The binder covers a largely nonpolar patch on a serine kinase from Alphaproteobacteria. Two short helical stretches and their adjoining loops form this surface, one bearing alanines and basic side chains, the other rich in methionine. The binder, an 87-residue minibinder, lays its third and fourth helices across it. All structures and binding effects described here come from computer models, and none has been measured.

Target sequence: MSHPDDTAPADGELRRTATITNQRGLHARASAKFVKLVATFDAEISVRRGESVVSGESIMGLMMLAAGPGTTVELRAMGVQADAAMAALLDLINRKFDEE

Starting binder sequence: MKELLYKLIREVLKILAKYDPSDEWVKEIYERFDKFVKSDEGDYEDDFYRLLDLIEEYLEKNDIDEKAREKIMFLMDLVIIIYLEEN

A model of the two together, with the target as the first chain:
């Protein structure tokens, strides 16, 4: 049962699912790349795995999600550059954080 | 700002050492920190991220007091904020 809109997002909040495919998953270096990219946008980013939601600005938070290869996460974006941030973050994940 | 960064990491290490100062994990974290402090510009970033990975692995694999865990997480978030502002 996966409807794109199972939960009502906050007003103006984008939500997209992404699958982690790099070998090391959201380890420190990958999480740092994520956070550095987030910092270039005027947008508020969070990431959910299961019942855990962490700030897209916290490297330790992202690491503690323990999102290894094959793990699905939900990206949430809000703010004036939410669309651009979402597209950039999905691209980073699809490029496997520029690593194996 | 480097002095503040190192001071905060040392506070994390003091917390870890209280649980088992002879633990191979704690010893390895100290050795990785020493490497990071002695890093020249070329290896600095890599040594920092390896230190972060090792601390996270310790927290994931070891059952430490929840208040201590929360303090370590808070201190490491500050460390990372400072590091990213400088780099």
């Amino acid at each position: 049962m996966s409807h794109p809109d199972d939960t009502a997002p906050a007003d103006g909040e984008l939500r997209r699912t992404a699958t982690i495919t790099n070998q090391r998953g959201l380890h420190a270096r990958a999480s740092a790349k994520f956070v550095k990219l987030v910092a270039t946008f005027d947008a508020e980013i969070s990431v959910r795995r299961g019942e855990s939601v962490v700030s897209g600005e916290s490297i330790m938070g992202l690491m503690m999600l323990a999102a290894g290869p094959g793990t699905t996460v939900e990206l949430r974006a809000m703010g004036v550059q939410a669309d651009a941030a979402m597209a950039a973050l999905l691209d980073l994940i699809n490029r496997k954080f520029d690593e194996e | 700002m480097k002095e503040l960064l190192y001071k905060l990491i040392r506070e994390v290490l003091k917390i870890l050492a209280k649980y088992d100062p002879s633990d191979e994990w704690v010893k390895e974290i100290y050795e990785r920190f020493d490497k990071f402090v002695k890093s020249d510009e070329g290896d600095y970033e890599d040594d920092f991220y390896r230190l972060l990975d090792l601390i996270e692995e310790y927290l994931e694999k070891n059952d430490i007091d929840e208040k201590a865990r929360e303090k370590i997480m808070f201190l490491m978030d500050l460390v990372i904020i400072i590091y990213l502002e400088e780099n």

Each candidate is made from the current lead and compared with it, beginning with the starting binder.

## Candidate 1: R69W/M76F

Both substitutions put aromatic rings on binder helix 4, where R69 grazes target M64 and M76 rests against target M60. R69W/M76F is expected to lower affinity for the target. The model cannot place this binder reliably, so neither ring can be singled out as the cause.

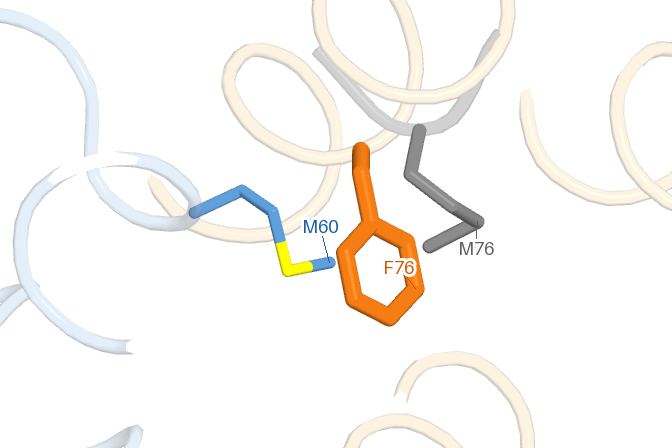
M76F beside target M60, with the old side chain in gray, the new one in orange and target residues in blue. The close-ups each come from a single predicted structure, whose polar contacts are dashed; the text follows the consensus of the predictions, so the two can differ.

## Candidate 2: D53W/M76E

Binder D53, on helix 3, forms a salt bridge with target R24 and a hydrogen bond to the backbone of target A28, while binder M76 touches target M60. Our model estimates that D53W/M76E diminishes binding. No dependable pose emerges. Losing the carboxylate near an arginine could be costly, as could placing a charge against methionine.

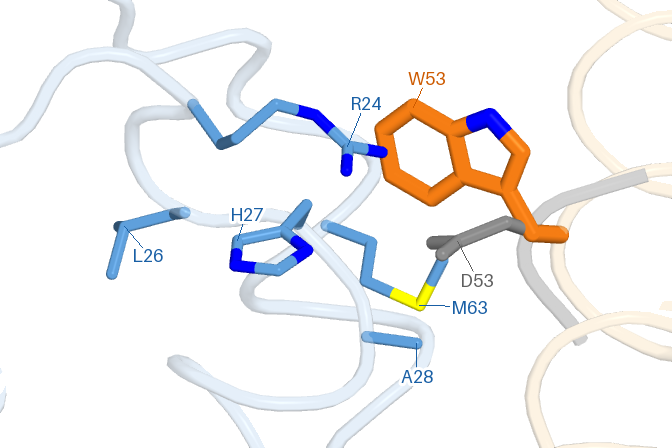
D53W overlaid on the earlier pose, near target R24, H27, A28 and M63.

## Candidate 3: D53E

This substitution lengthens the acidic binder side chain that meets target R24 and A28 by one methylene group. After D53E, the binder is predicted to bind much more tightly, and it becomes the current lead.

Curiously, E53 holds no consistent contact in this model. Elsewhere, binder L52 moves from target A28 to M63, and binder D77 and I81 meet target I59. Binder D46 loses its salt bridge to target R29, and binder Y49 leaves target A32. The binder may have settled differently, but the contacts do not explain the size of the gain.

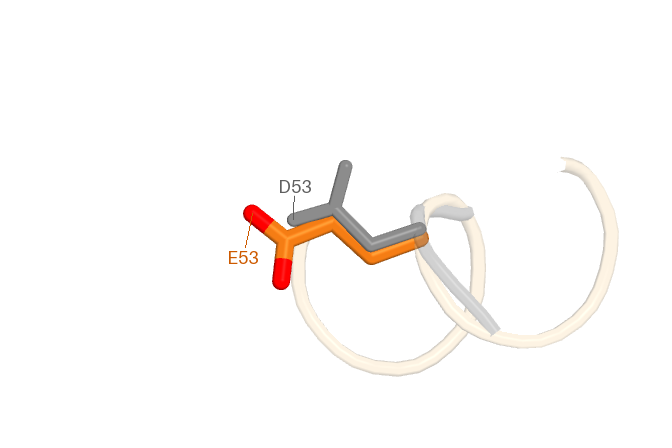
D53E in superposed binders, with no target residue close enough to draw.

## Candidate 4: M73Q/L84F

On binder helix 4, M73 lies against target M60 and M64, and L84 currently touches target R29. M73Q/L84F is expected to lower affinity sharply. The pose becomes uncertain. A polar amide may suit the methionines poorly, or the larger ring may not fit.

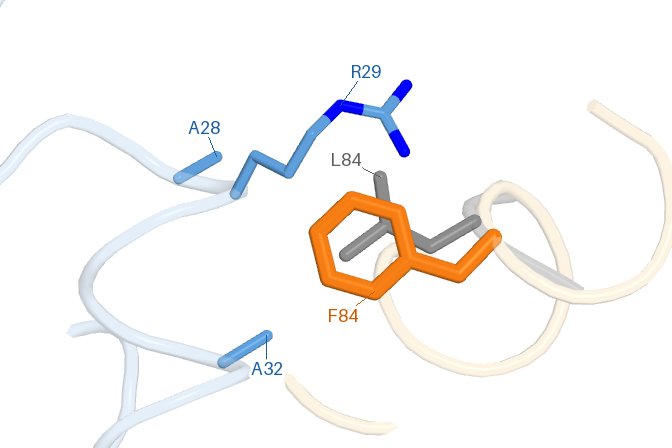
L84F overlaid on the earlier pose, near target A28, R29 and A32.

## Candidate 5: I80F/I81L

These neighbors sit on binder helix 4, with I80 against target I59 and M60 and I81 against target I59. Our model estimates that I80F/I81L greatly boosts binding, making it the current lead.

F80 spans target A32, V35 and I59, while L81 has no lasting contact. Target R29 gains binder E45 as a neighbor and recovers its salt bridge with binder D46. Binder Y49 returns to target A32, although binder L52 and D77 lose nonpolar contacts with target M63 and I59, respectively. The ring plausibly helps by bridging the target's two helical stretches, but its effect cannot be separated from that of I81L.

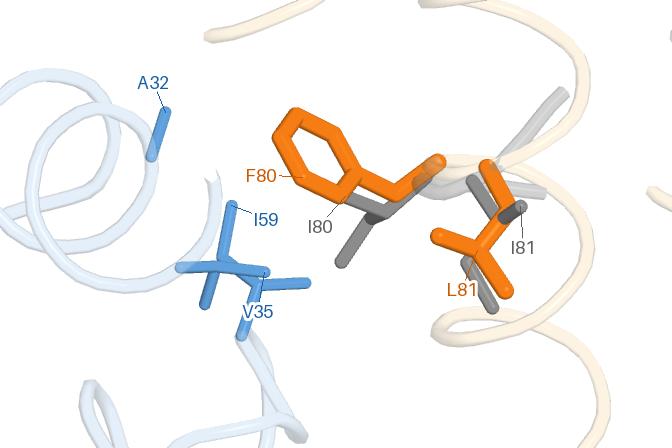
I80F/I81L in superposed binders, with target A32, V35 and I59.

## Candidate 6: D46E/D77I

Binder D46, on helix 3, pairs with target R29. Binder D77, on helix 4, hydrogen-bonds to target S58 and to the backbone of target I59 and M60. After D46E/D77I, the binder is expected to bind far more loosely. The model finds no convincing arrangement. D77I is the more natural suspect, since glutamate keeps the charge at 46 whereas an isoleucine side chain cannot accept hydrogen bonds.

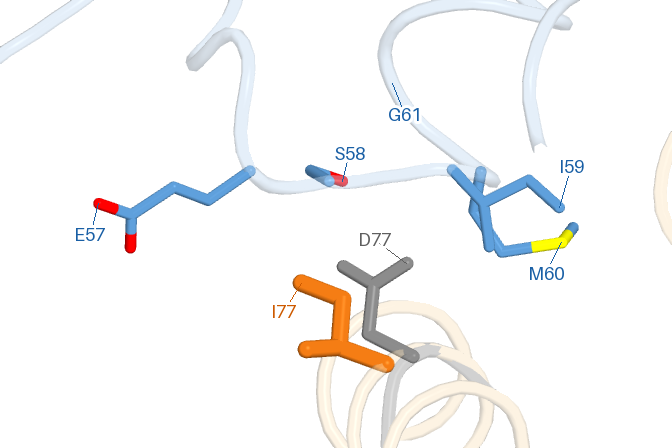
D77I overlaid on the earlier pose, near target S58, I59 and M60.

## Candidate 7: D77Y

Here binder D77, with its hydrogen bonds to target S58, I59 and M60, is replaced on its own. D77Y is expected to lower affinity steeply. Again no reliable pose results. Backbone NH groups at the start of a helix lack partners within that helix, and a short carboxylate can cap them. Neither tyrosine nor isoleucine is suited to that job, which would account for both outcomes.

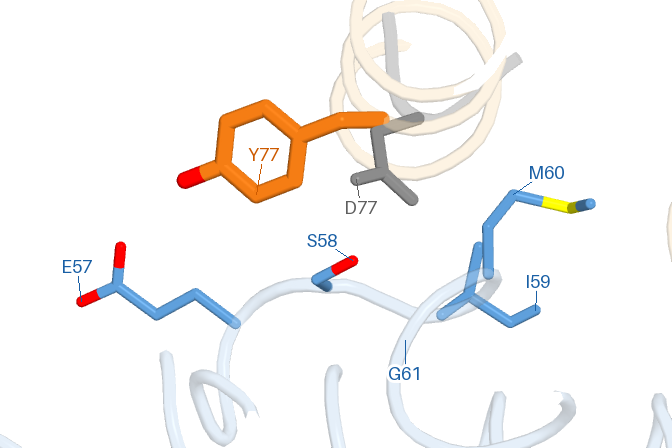
D77Y overlaid on the earlier pose, near target S58, I59, M60 and G61.

## Candidate 8: L52F

Binder L52, on helix 3, touches target I59 in the current lead. Our model estimates that L52F leaves binding about the same, so the lead is retained. F52 reaches target I59, M60 and M63. However, binder E53, which in the lead now hydrogen-bonds to the backbone of target A28, loses that bond. The two changes may offset each other.

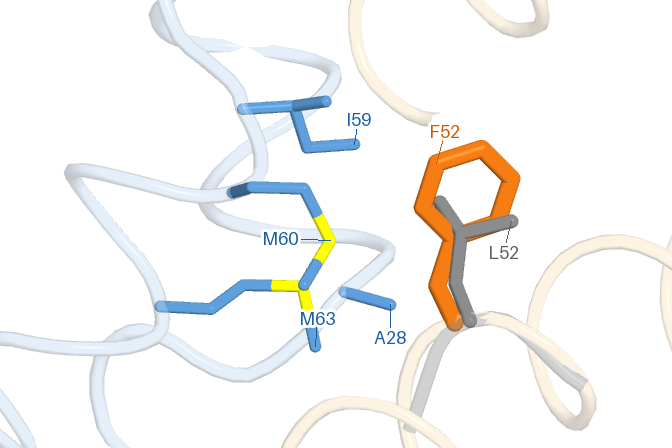
L52F among target A28, I59, M60 and M63.

## Candidate 9: E56G/L59E

On binder helix 3, E56 lies against target M63 and M64, and L59 also meets target M64. After E56G/L59E, the binder's predicted hold on the target is much weaker. Its placement is too uncertain to read contacts from. Glycine removes a side chain and tends to destabilize helices, while the new glutamate puts charge beside a methionine. Either could contribute.

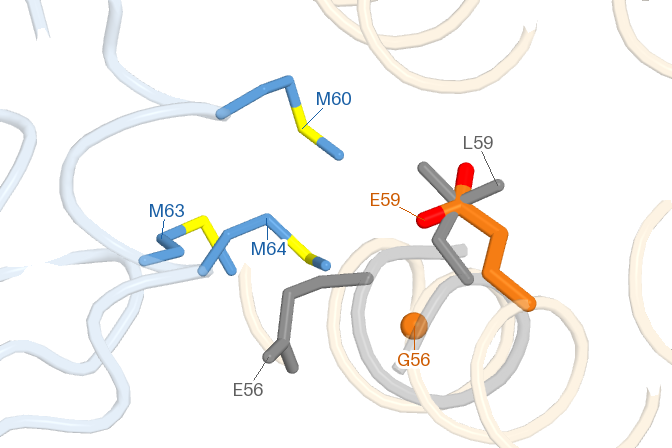
E56G/L59E overlaid on the earlier pose, near target M60, M63 and M64.

## Candidate 10: E53L/E60F

In the current lead, binder E53 forms a salt bridge with target R24, bonds to the backbone of A28 and lies against A28 and M63. Binder E60, farther along helix 3, only brushes target M64 and A66. E53L/E60F is expected to lower affinity substantially. No trustworthy pose is found. As in candidate 2, position 53 loses its carboxylate, suggesting that the acid matters, though a second substitution clouds both cases.

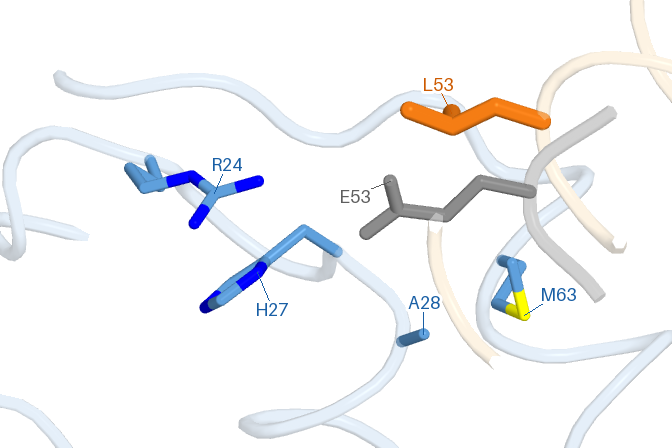
E53L overlaid on the earlier pose, near target R24, H27, A28 and M63.

## Candidate 11: E56V/E60L

Both glutamates on binder helix 3 become nonpolar. E56 lies against target M63 and M64, and E60 skims target M64 and A66. Our model estimates that E56V/E60L boosts binding, and this candidate becomes the current lead.

V56 nestles among target M60, M63 and M64, and L60 makes fuller contact with M64. Methionine offers a carboxylate little in return for shedding its water, so hydrocarbon side chains are probably a better match. The share due to each substitution is unknown.

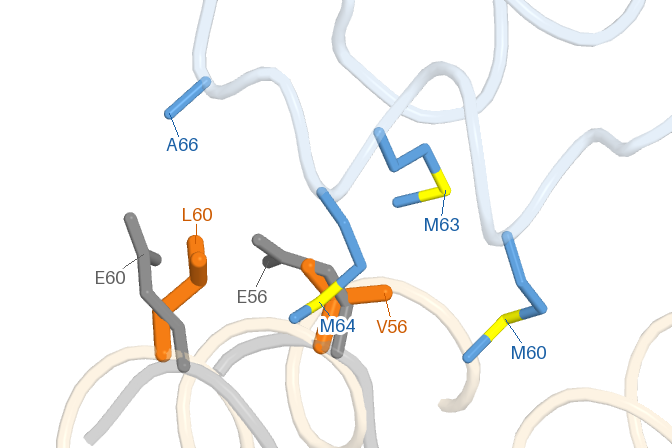
E56V/E60L facing target M60, M63, M64 and A66.

## Candidate 12: D46A

This substitution removes the carboxylate by which binder D46 pairs with target R29. After D46A, the binder is predicted to bind about as before, and the lead stays. A46 makes only glancing contact with R29, and binder E45 no longer rests against that arginine. Salt bridges at the rim of an interface compete with water, which may explain why this one seems dispensable.

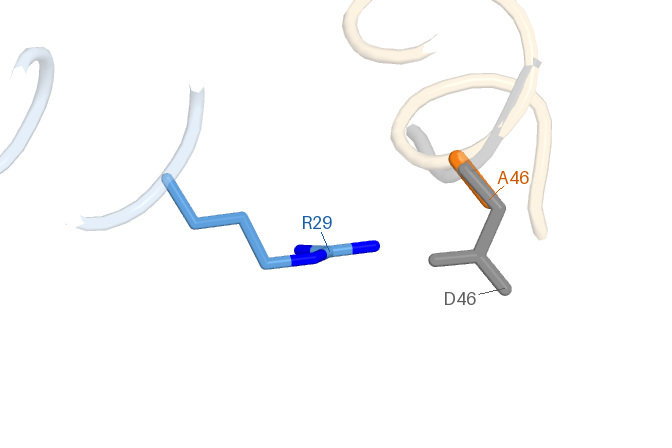
D46A beside target R29.

## Candidate 13: V12A

Binder V12 belongs to helix 1 and has no regular contact with the target. V12A is expected to leave affinity essentially intact, and it is not carried forward. A12 also stays clear of the target, and the modelled fold apparently tolerates the smaller side chain.

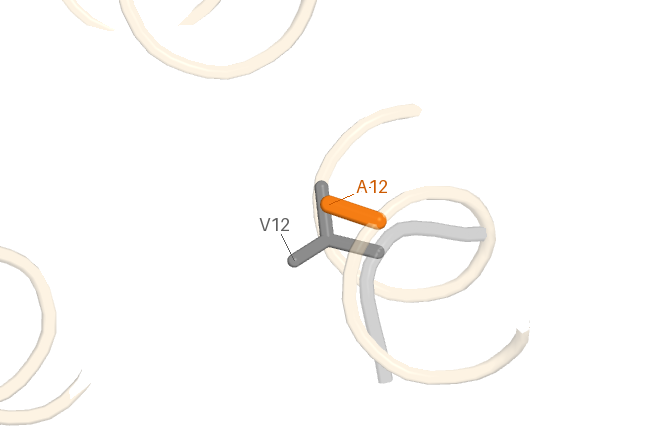
V12A, with no target residue near enough to show.

## Candidate 14: F80Y

A hydroxyl is added to binder F80, the ring that covers target A32, V35 and I59. Our model estimates that F80Y does not appreciably change binding, so the lead keeps phenylalanine. Y80 still meets A32 and I59 but loses V35. The shared aromatic ring probably supplies most of what this site needs.

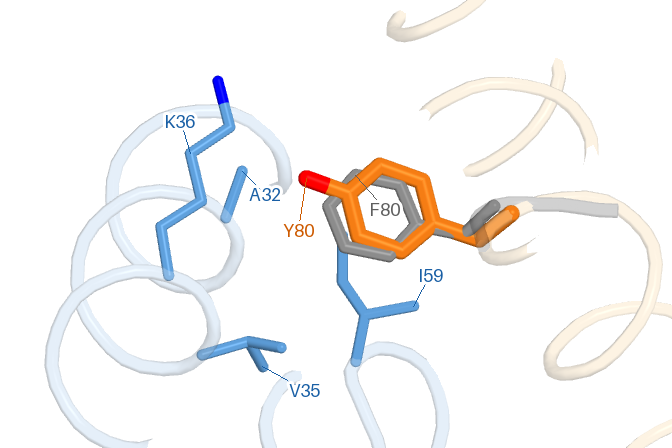
F80Y near target A32, V35, K36 and I59.

## Candidate 15: I55L

Binder I55, on helix 3, lies just within reach of target M60. After I55L, the binder is predicted to bind more loosely. L55 has no persistent target contact. So faint a lost contact hardly explains the result, and the altered branching may instead affect packing within the binder.

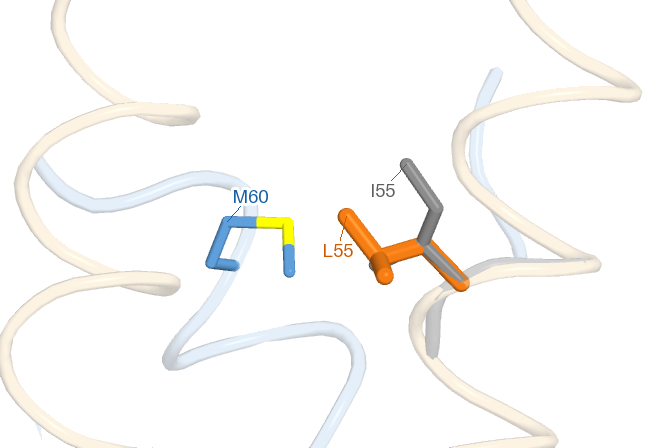
I55L near target M60.

## Candidate 16: L60I/M73W

Binder L60 touches target M64, and binder M73 lies against target M60 and M64. L60I/M73W is expected to lower affinity considerably.

I60 keeps its contact, and W73 adds target G61 to the two methionines. Binder F80, however, leaves target A32 and V35 for M63, binder V56 loses target M64, and binder L84 meets target I59. The bulky indole may push the binder out of register, although L60I could also contribute.

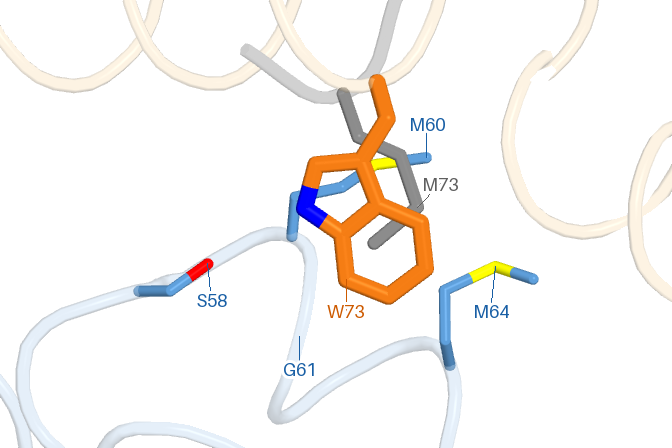
M73W among target S58, M60, G61 and M64.

## Candidate 17: E45Q/I55V

On binder helix 3, E45 rests against target R29 and forms a salt bridge with it, while I55 grazes target M60. Our model estimates that E45Q/I55V leaves binding roughly unchanged, and the lead stands. Q45 only brushes R29, whereas V55 sits more firmly against M60. Valine shares the β-branching of isoleucine, which may explain why it seems better tolerated than leucine. A small gain there could also mask a small loss at 45.

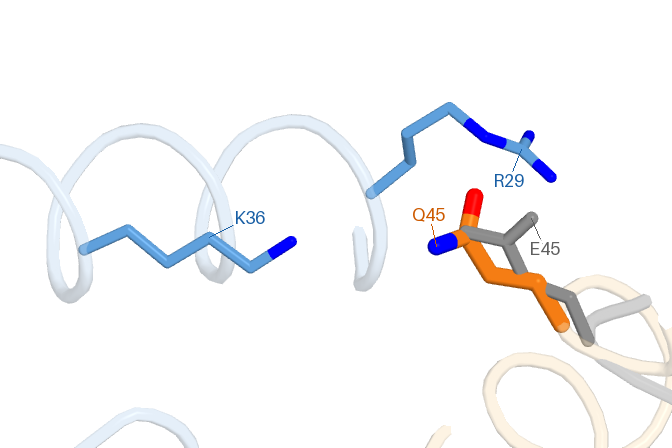
E45Q near target R29 and K36.

## Candidate 18: L52H

In the current lead, binder L52 lies against target I59 and M63. After L52H, the binder is expected to bind less tightly. H52 makes only light contact with target I59, M60 and M63, and binder E53 loses touch with target M63. Since phenylalanine was tolerated here in an earlier lead, the polarity of histidine is a likelier cause than its ring shape.

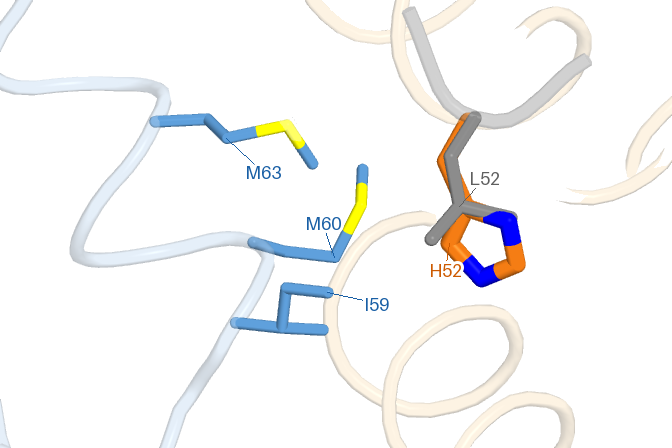
L52H near target I59, M60 and M63.

## Candidate 19: E85K

This substitution reverses the charge of binder E85, a helix 4 residue with no sustained target contact. E85K is expected to leave affinity about where it is, and the lead is kept. K85 does not engage the target either, so charge probably matters little here.

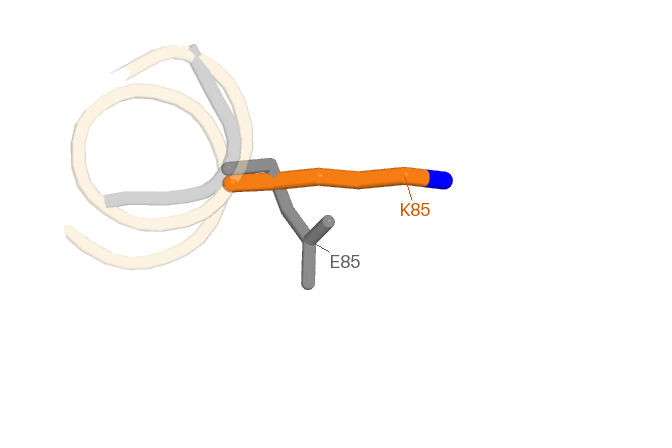
E85K, with no target residue close enough to draw.

## What this target wants from a binder

The best design overall is candidate 11, which carries D53E/E56V/E60L/I80F/I81L. It has a confidently modelled interface and is predicted to bind far better than the starting binder.

Final binder sequence: MKELLYKLIREVLKILAKYDPSDEWVKEIYERFDKFVKSDEGDYEDDFYRLLELIVEYLLKNDIDEKAREKIMFLMDLVFLIYLEEN

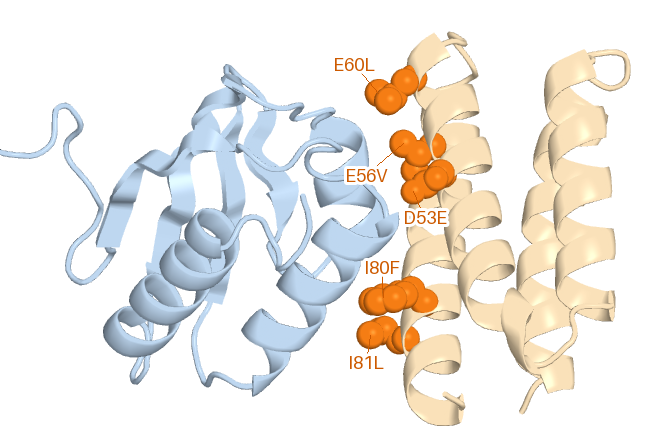
The final complex, with the target in pale blue, the binder in pale orange and the side chains that differ from the start as orange spheres.

The predictions favor a nonpolar center. Binder L52, V56, L59, L60, M73 and M76 cover target I59, M60, M63 and M64, and moderately sized hydrophobic side chains suit these positions, with room for phenylalanine at 52. An aromatic ring at binder position 80, either phenylalanine or tyrosine, reaches from target I59 to A32. Binder Y49 covers target A28, R29 and A32, and binder L84 meets target K36.

They also favor two acidic anchors beside that center. Binder D77 bonds to target S58 and the backbone of I59 and M60. At binder position 53, glutamate is preferred to aspartate, and in the final model it engages target R24, H27 and the backbone of A28. The salt bridges from binder E45 and D46 to target R29 appear less important, although they were never removed together.

The models argue against replacing either anchor with a nonpolar or aromatic residue, and against histidine at binder position 52 or leucine at 55. Less certainly, because these changes came in pairs, they discourage glycine at 56, new polar or charged groups facing the target's methionines, and bulky rings at 73 or 76.